Q: How does an antibody grip a surface crowded with both positive and negative charges, with only a few hydrophobic side chains among them?

A: That is the problem posed by this site on PurS, an archaeal subunit of phosphoribosylformylglycinamidine synthase. Burying charges takes away their water, so a binder must offer suitable partners across both strands and helices. The structures and binding effects we discuss are computed predictions, with no measurements behind them.

Q: The target sequence is: MLKATIIVKLKEGVDDPEGKTIKHSLELLNFEGIKEVKVAKLYEIYLDLSLEDGKKEVEEMIKKLLVNPIIHDYEFRVEEI

The starting antibody Fv is: VH: QVQLQESGAEVMKPGASVKISCKATGYSFSPKFIEWMKQRPGGGLEYIGEILVVLGETYYNEKFKGKATFTADTSSNTAYMQLSSLTSEDSAVYYCARTINGREYWGQGTTLTVSS VL: DIELTQSPATLSVTPGDSVSLSCRASQSISDFLHWYQQKSHEPPRLLIKYASERMSGIPSRFSGSGSGTDFTLSINSVETEDFGMYFCGQPLSQPYTFGGGTKLEIK

This is the structural model for those sequences.
Amino acid sequence: MLKATIIVKLKEGVDDPEGKTIKHSLELLNFEGIKEVKVAKLYEIYLDLSLEDGKKEVEEMIKKLLVNPIIHDYEFRVEEI
Amino acid sequence: QVQLQESGAEVMKPGASVKISCKATGYSFSPKFIEWMKQRPGGGLEYIGEILVVLGETYYNEKFKGKATFTADTSSNTAYMQLSSLTSEDSAVYYCARTINGREYWGQGTTLTVSS
Amino acid sequence: DIELTQSPATLSVTPGDSVSLSCRASQSISDFLHWYQQKSHEPPRLLIKYASERMSGIPSRFSGSGSGTDFTLSINSVETEDFGMYFCGQPLSQPYTFGGGTKLEIK
């Protein structure tokens, strides 16, 4: 059993529509002094694969779906559990 | 550019403890995974372990359990490694490292000298 | 732990020579083998990941090959900036491990 942990965030300088929407909603709830809200995703994916196969599959998941290399930075780890 | 800045060289006595810092600077937002390595004189590299800063999850190489302790401060983008009960075997250069988009970023290294 | 054995320990060459550095794993690691260059008083620099994938910005004179237990880093026509230490490392299984290094020095 493998656990993949994948963190995806927007590159510096990329507009964050979700972060902007959250900031606006917080201001409507009367929170003040908010400079910026940035949102990131953390995926935990559990796999029934060998460590070799699992690491390769996770890189394909990142490449094919989870990460847009134009706007995202990512980090990941795959570990046996 | 992304940089990892480590704390300065340390000279310590046997039995003491030391805390090495690793600060992420540049346009990177916050460190998520920080790895730690030891390099003795003569060039050998050893993986000490890593911390997932946002969750506080750690992995320690069995050789370093009880020797190394990882902590982090997300508000300052700084990871820490404490080494306890220092001996001459702990004299080495210590590196932190991080991988972003498949590229590795290494700190400049912290030289630790343990002498009586 | 997966042991990585590098050979030779030292290579003495003249600029323009071509060289091969060896790394052998104690068990199969498929293509999970990275090559690093380290110059004096600098951190290691990743040259080749996954046995053969050259990192962006690394000159084409560097190439990697191998799979399983036997891996080779080749440098065609060594340049003066290439002298230093070279390490292999395996990122497959924790604890991650490194070879003892090969020193590339001027003859």

How do we name residues?

A: H: and L: mark the antibody's heavy and light chains, numbered sequentially along each; target residues have no prefix. Each round is compared with the baseline, the best design so far.

Q: The first round combines H:F33K and H:L52E. H:F33, in CDR-H1, packs against T5, I7, E75, F76 and R77, with a backbone hydrogen bond to E75. H:L52, in CDR-H2, grazes T5, I7 and R77. Is this a predicted upgrade for binding?

A: No, a large downgrade, and the variant cannot be placed reliably on the target. Two charges probably suit the partly nonpolar strand surface poorly, though their effects are inseparable here.

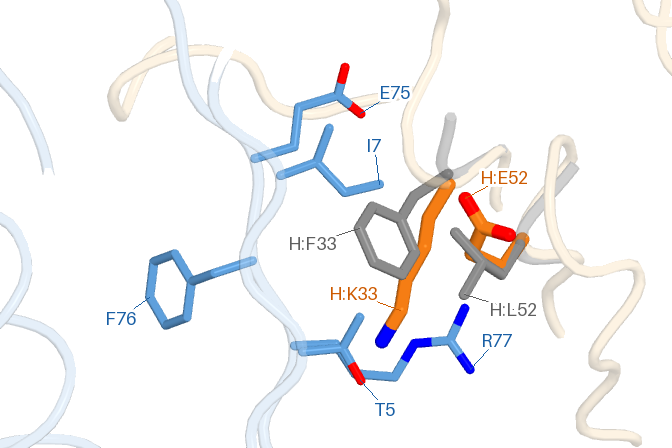
H:F33K and H:L52E overlaid on the baseline pose near T5, I7, E75, F76 and R77, with old side chains gray, new ones orange and target residues blue. The close-ups each come from a single predicted structure, whose polar contacts are dashed; a bond that most other predictions lack is treated as absent in the text.

Q: Next come H:L55F and L:F32L. H:L55 rests against L42, and L:F32, in CDR-L1, against helix residues E52, K55 and K56. Are they likely to harm binding?

A: Yes, likely harmful, with no dependable pose. Leucine may cover the long helix side chains less well than a flat ring, but either mutation could be responsible.

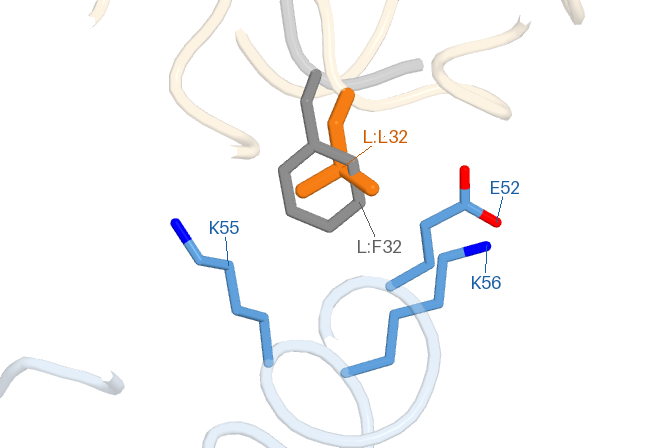
L:F32L beside E52, K55 and K56.

Q: Should H:I100P with L:L92E be considered a downgrade? H:I100, in CDR-H3, contacts D73 and E75. L:L92, in CDR-L3, lies against L51 and E52, and its backbone hydrogen-bonds to K55.

A: Yes, a large predicted downgrade, leaving the binding geometry uncertain. Proline could distort its loop, and glutamate could be repelled by E52.

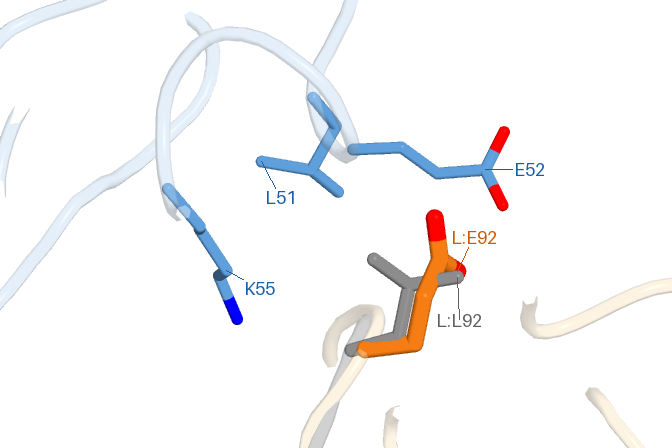
L:L92E overlaid on the baseline pose near L51, E52 and K55.

Q: H:T99, in CDR-H3, only brushes Y74 and E75. What does H:T99V do to the strength of the complex?

A: Nothing notable is predicted, so the baseline stays. Valine makes the same faint contacts, and the H:F29 backbone gains a hydrogen bond to K9. The similar shape seems sufficient in this setting.

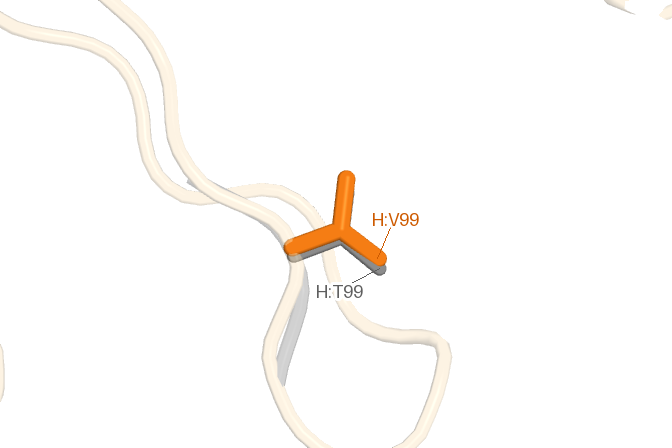
H:T99V, with no target residue close enough to draw.

Q: H:G26 has no steady contact, while L:Y50, in CDR-L2, touches and hydrogen-bonds to E59. With H:G26N and L:Y50F, does the binder hold on any differently?

A: Not really; the modelled hold is about the same, and neither is kept. H:N26 makes no lasting contact, and L:F50, lacking the hydroxyl, just grazes E59. That hydrogen bond may earn little over bonding to water.

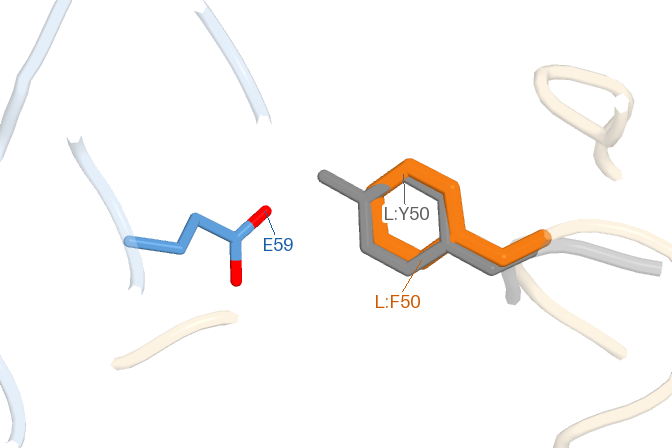
L:Y50F beside E59.

Q: Do L:L92V and L:Y96L improve or worsen binding? L:L92 meets L51, E52 and K55, and L:Y96 lightly touches K55.

A: They are predicted to worsen it, and no clear pose emerges. Both side chains shrink, which may loosen the fit of CDR-L3 against the helix.

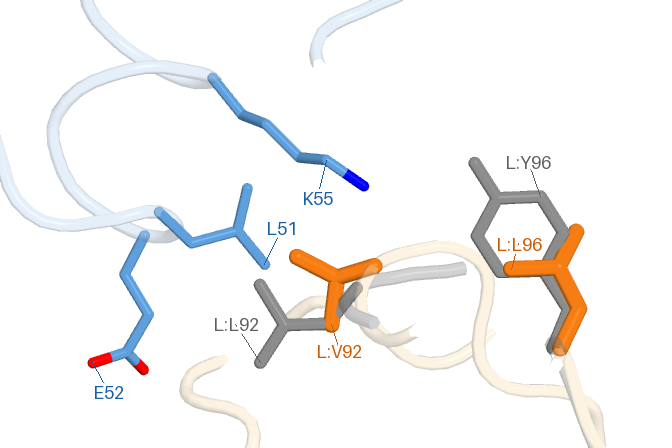
L:L92V and L:Y96L overlaid on the baseline pose near L51, E52 and K55.

Q: H:E50, in CDR-H2, packs against R77 and forms a salt bridge with it; H:T99 skims Y74 and E75. Is H:E50S with H:T99I an upgrade?

A: No, a predicted downgrade without a trustworthy pose. Serine cannot offset the arginine's charge, and isoleucine may crowd CDR-H3. Either could account for it.

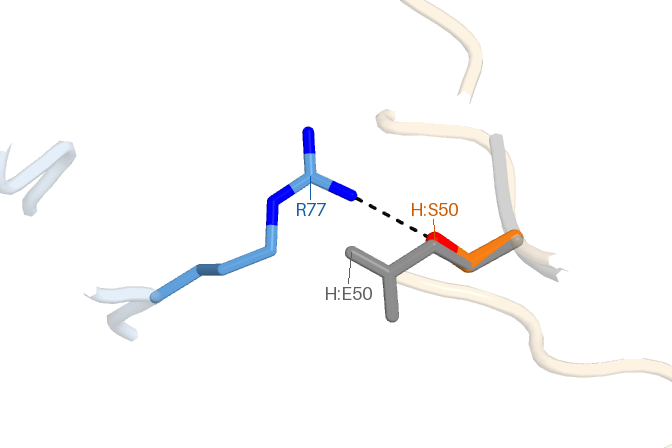
H:E50S beside R77.

Q: Now H:L52F and H:L55Y, both in CDR-H2. The first leucine grazes T5, I7 and R77, and the second leans on L42. Is the pair likely to be harmful?

A: No, likely beneficial by a large margin, and it becomes the baseline. H:F52 packs against T5 and I7, while H:Y55 contacts and hydrogen-bonds to E44. Elsewhere, H:F29 reaches E75, H:I100 leaves D73, and H:E57 loses both its salt bridge to K3 and its unfavorable closeness to E44. The larger rings plausibly cover the strands better, though the credit cannot be divided.

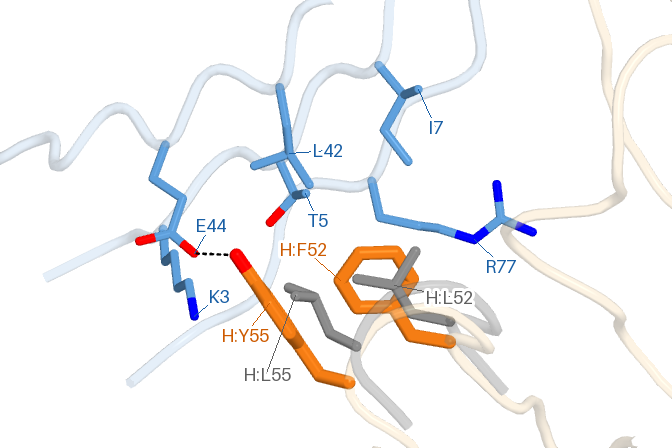
H:L52F and H:L55Y among K3, T5, I7, L42, E44 and R77.

Q: In this baseline H:Y27, in CDR-H1, has no steady contact, and L:L92 still meets L51, E52 and K55. Would H:Y27H with L:L92H be a downgrade?

A: Yes, a large one in the predictions. H:H27 touches E12, L:H92 touches and hydrogen-bonds to E52, and H:E57 regains K3. However, L:H92 lacks leucine's packing with L51 and backbone bond to K55, which may matter more.

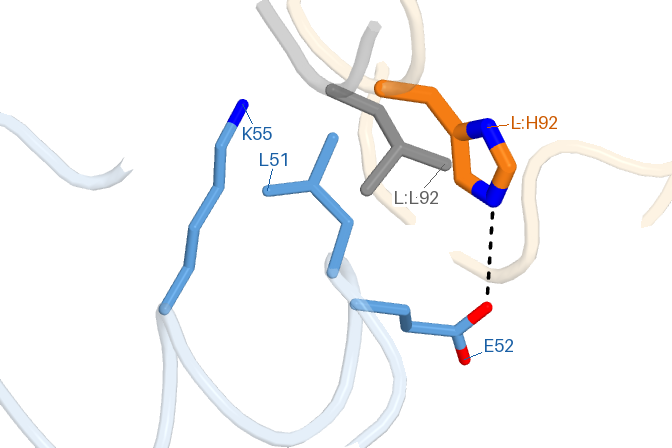
L:L92H beside L51, E52 and K55.

Q: H:K32, in CDR-H1, contacts I7 and E75, bonds to E75 through its backbone, and sits near the like-charged K9. H:I100 touches E75. What do H:K32N and H:I100L do to the complex?

A: They are predicted to strengthen it, and both carry forward. H:N32 keeps the I7 contact and backbone bond and adds another hydrogen bond to E75, while H:L100 only brushes D73, Y74 and E75. Relieving repulsion from K9 is a plausible reason, although the leucine may contribute.

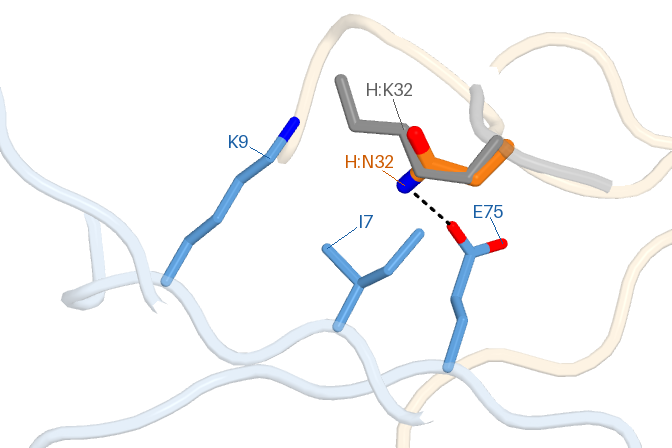
H:K32N beside I7, K9 and E75.

Q: H:F33 spans T5, I7, E75, F76 and R77. If we swap in H:F33K alone, does the hold change?

A: Yes, the modelled binder loses hold badly. Lysine keeps only E75, and new contacts from H:Y55 to L42 and L:S30 to K56 do not compensate. A thin, charged chain apparently cannot replace a ring spread over neighboring strands.

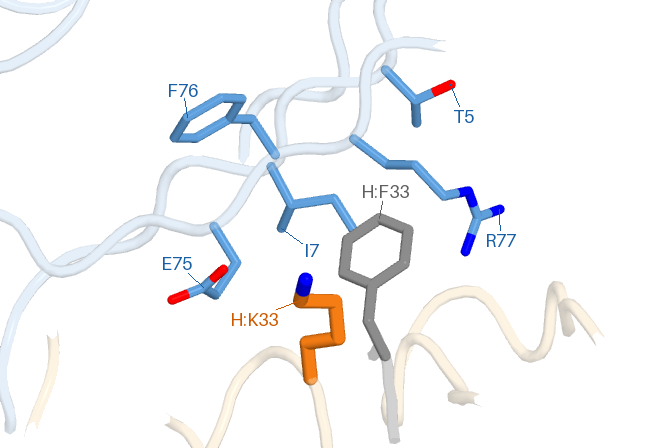
H:F33K among T5, I7, E75, F76 and R77.

Q: H:T99 still just grazes Y74 and E75. Does H:T99V improve or worsen binding on the present baseline?

A: It is predicted to worsen it greatly, with no reliable pose. The contacts do not explain why a once neutral mutation now hurts. Perhaps the intervening changes, including neighboring H:I100L, make the loop depend on threonine.

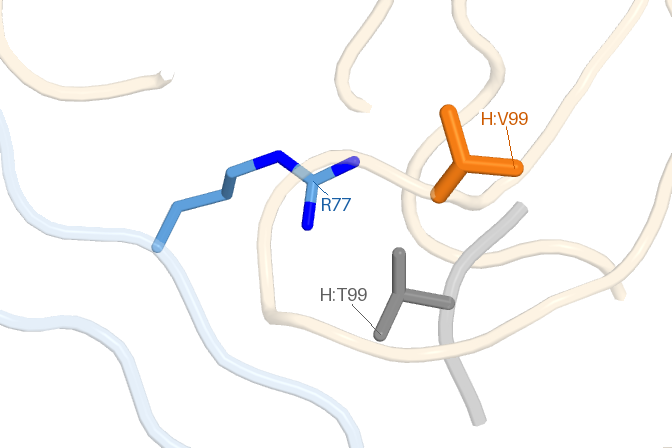
H:T99V overlaid on the baseline pose near R77.

Q: H:F29, in CDR-H1, now has no lasting target contact. Is H:F29R an upgrade?

A: Yes, a predicted upgrade, and it joins the baseline. Arginine makes no steady contact either, though H:N32 gains packing with E75. The contacts leave the cause unclear; a subtle shift of the loop is possible.

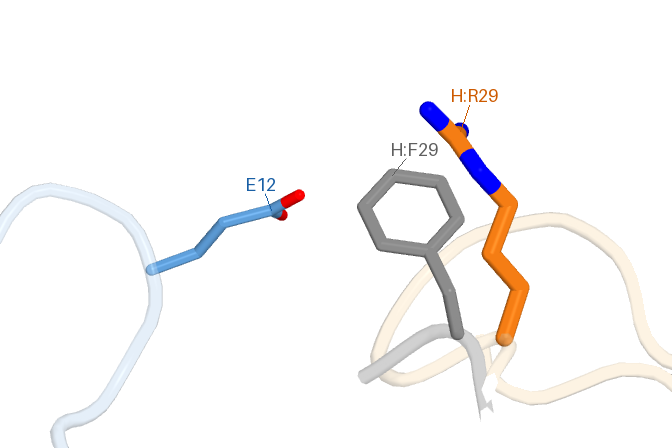
H:F29R with E12.

Q: L:F32 lies across E52, K55 and K56, and L:Y96 brushes K55. Are L:F32V and L:Y96F likely to be harmful?

A: Yes, likely harmful. L:V32 loses steady contact with the helix, while L:F96 still brushes K55. Lost ring coverage is the likelier cause, consistent with the earlier pair containing L:F32L.

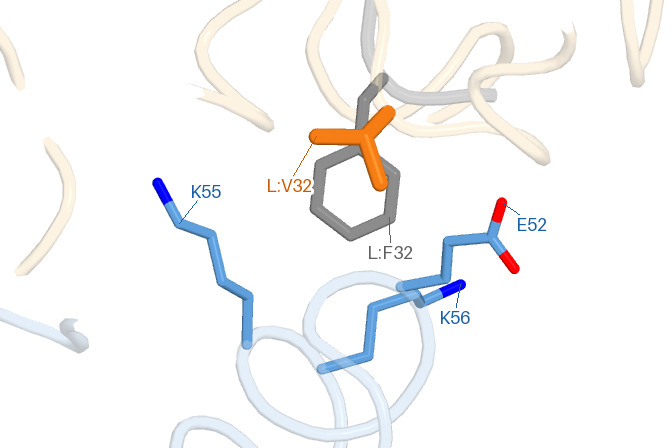
L:F32V beside E52, K55 and K56.

Q: H:F52 sits against T5 and I7, and L:S93, in CDR-L3, grazes L51. Should H:F52L with L:S93D count as a downgrade?

A: No, essentially a lateral move in the predictions, and it is not kept. H:L52 merely skims I7 and R77, while H:F33 picks up T5. L:D93 packs against L51 but approaches the like-charged E80. The ring at H:52 may be dispensable, or the two effects may cancel.

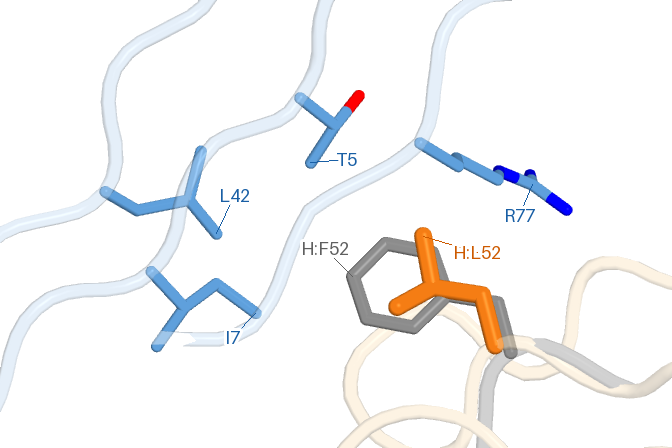
H:F52L among T5, I7, L42 and R77.

Q: In CDR-H3, H:N101 packs against and hydrogen-bonds to D73 and Y74, including a backbone-to-backbone bond with Y74. H:G102 lightly touches Y74. What do H:N101E and H:G102V do to the complex?

A: They weaken it greatly in the model. H:E101 keeps the packing and backbone pairing and gains a salt bridge to K11, but loses the other hydrogen bonds and puts negative charge beside D73. That looks a poor trade. H:V102 still grazes Y74 and may also strain the loop.

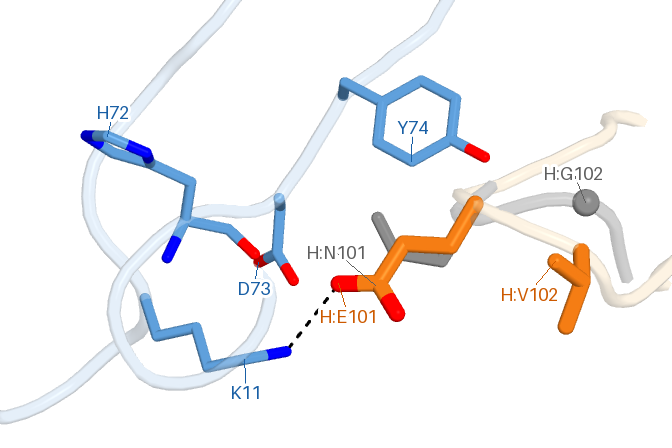
H:N101E and H:G102V near K11, H72, D73 and Y74.

Q: H:T99 brushes Y74 and E75, and L:L92 meets L51, E52 and K55. With H:T99V and L:L92F, is the hold any different?

A: Yes, far weaker as predicted, with the pose unresolved. H:T99V alone did similar damage on the previous baseline, so this says little about phenylalanine.

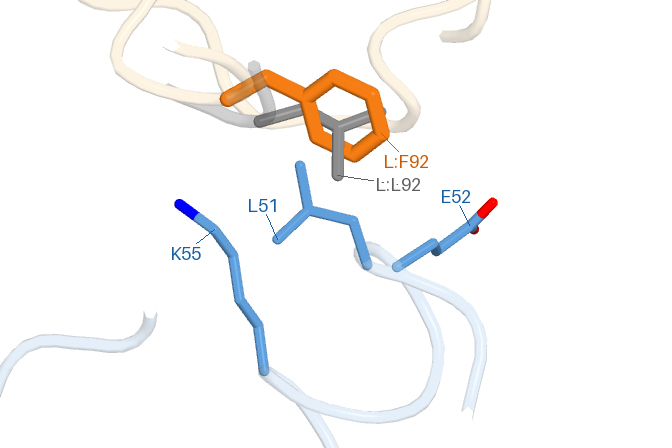
L:L92F overlaid on the baseline pose near L51, E52 and K55.

Q: H:P31, in CDR-H1, skims E75, and H:G102 skims Y74. Do H:P31Y and H:G102R improve or worsen binding?

A: They are predicted to worsen it greatly. H:Y31 still only skims E75, while H:R102 forms a salt bridge with E59. H:S28 bonds to D73, H:S30 bonds to K9 and H:F52 reaches R77, but H:Y27 loses the packing and hydrogen bond it has with D73 in this baseline, and H:F33 loses I7. Replacing proline and glycine may reshape the loops at a cost the new contacts cannot repay.

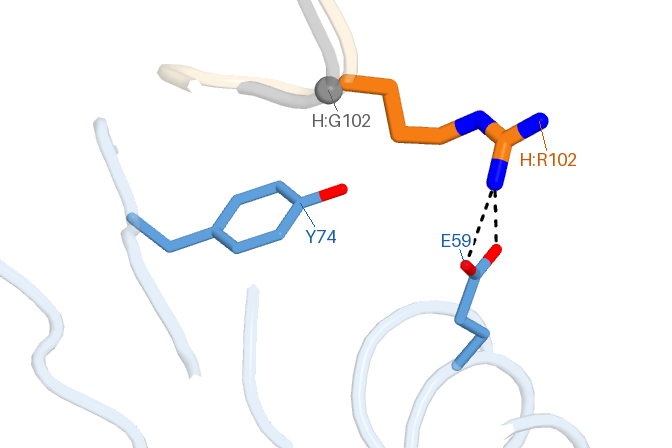
H:G102R beside E59 and Y74.

Q: Which design is best overall?

A: The one carrying H:L52F, H:L55Y, H:K32N, H:I100L and H:F29R. It has a confidently modelled interface and is predicted to bind far better than the start.

Its sequence is: VH: QVQLQESGAEVMKPGASVKISCKATGYSRSPNFIEWMKQRPGGGLEYIGEIFVVYGETYYNEKFKGKATFTADTSSNTAYMQLSSLTSEDSAVYYCARTLNGREYWGQGTTLTVSS VL: DIELTQSPATLSVTPGDSVSLSCRASQSISDFLHWYQQKSHEPPRLLIKYASERMSGIPSRFSGSGSGTDFTLSINSVETEDFGMYFCGQPLSQPYTFGGGTKLEIK

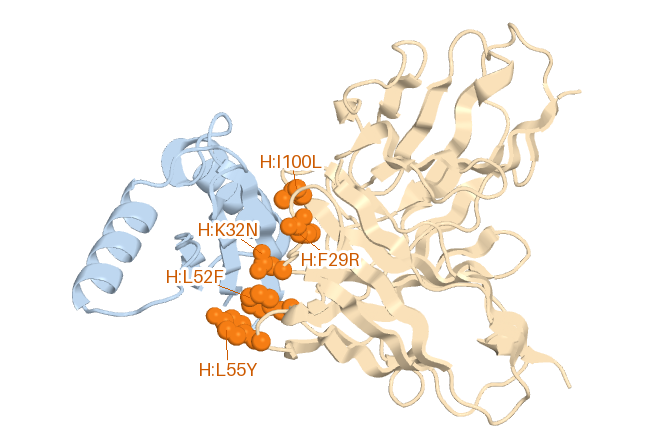
The whole final complex, with the target pale blue, the binder pale orange and side chains that differ from the start as orange spheres.

Q: What does this target want from a binder?

A: On the strands, the predictions favor an aromatic ring at H:33 over I7, E75, F76 and R77, and neutral hydrogen-bonding side chains at H:32 and H:101, facing E75 and D73. H:R98 supplies a salt bridge to E75, and H:Y27 reaches E12 and D73. H:F52 and H:Y55 help as a pair, although H:Y55 has no steady contact in the final model.

On the helix, they favor a ring at L:32 across E52, K55 and K56, and leucine at L:92 against L51, with L:D31 pairing with K56. Every variant replacing L:F32 or L:L92 fares worse, though each carries a second mutation.

The predictions argue against lysine at H:33 and, once the other gains are in place, valine at H:99. More tentatively, they disfavor like charges beside K9, D73 or E52, and replacing H:G102. A new salt bridge is no assurance of better predicted binding when it comes at the expense of existing packing and hydrogen bonds.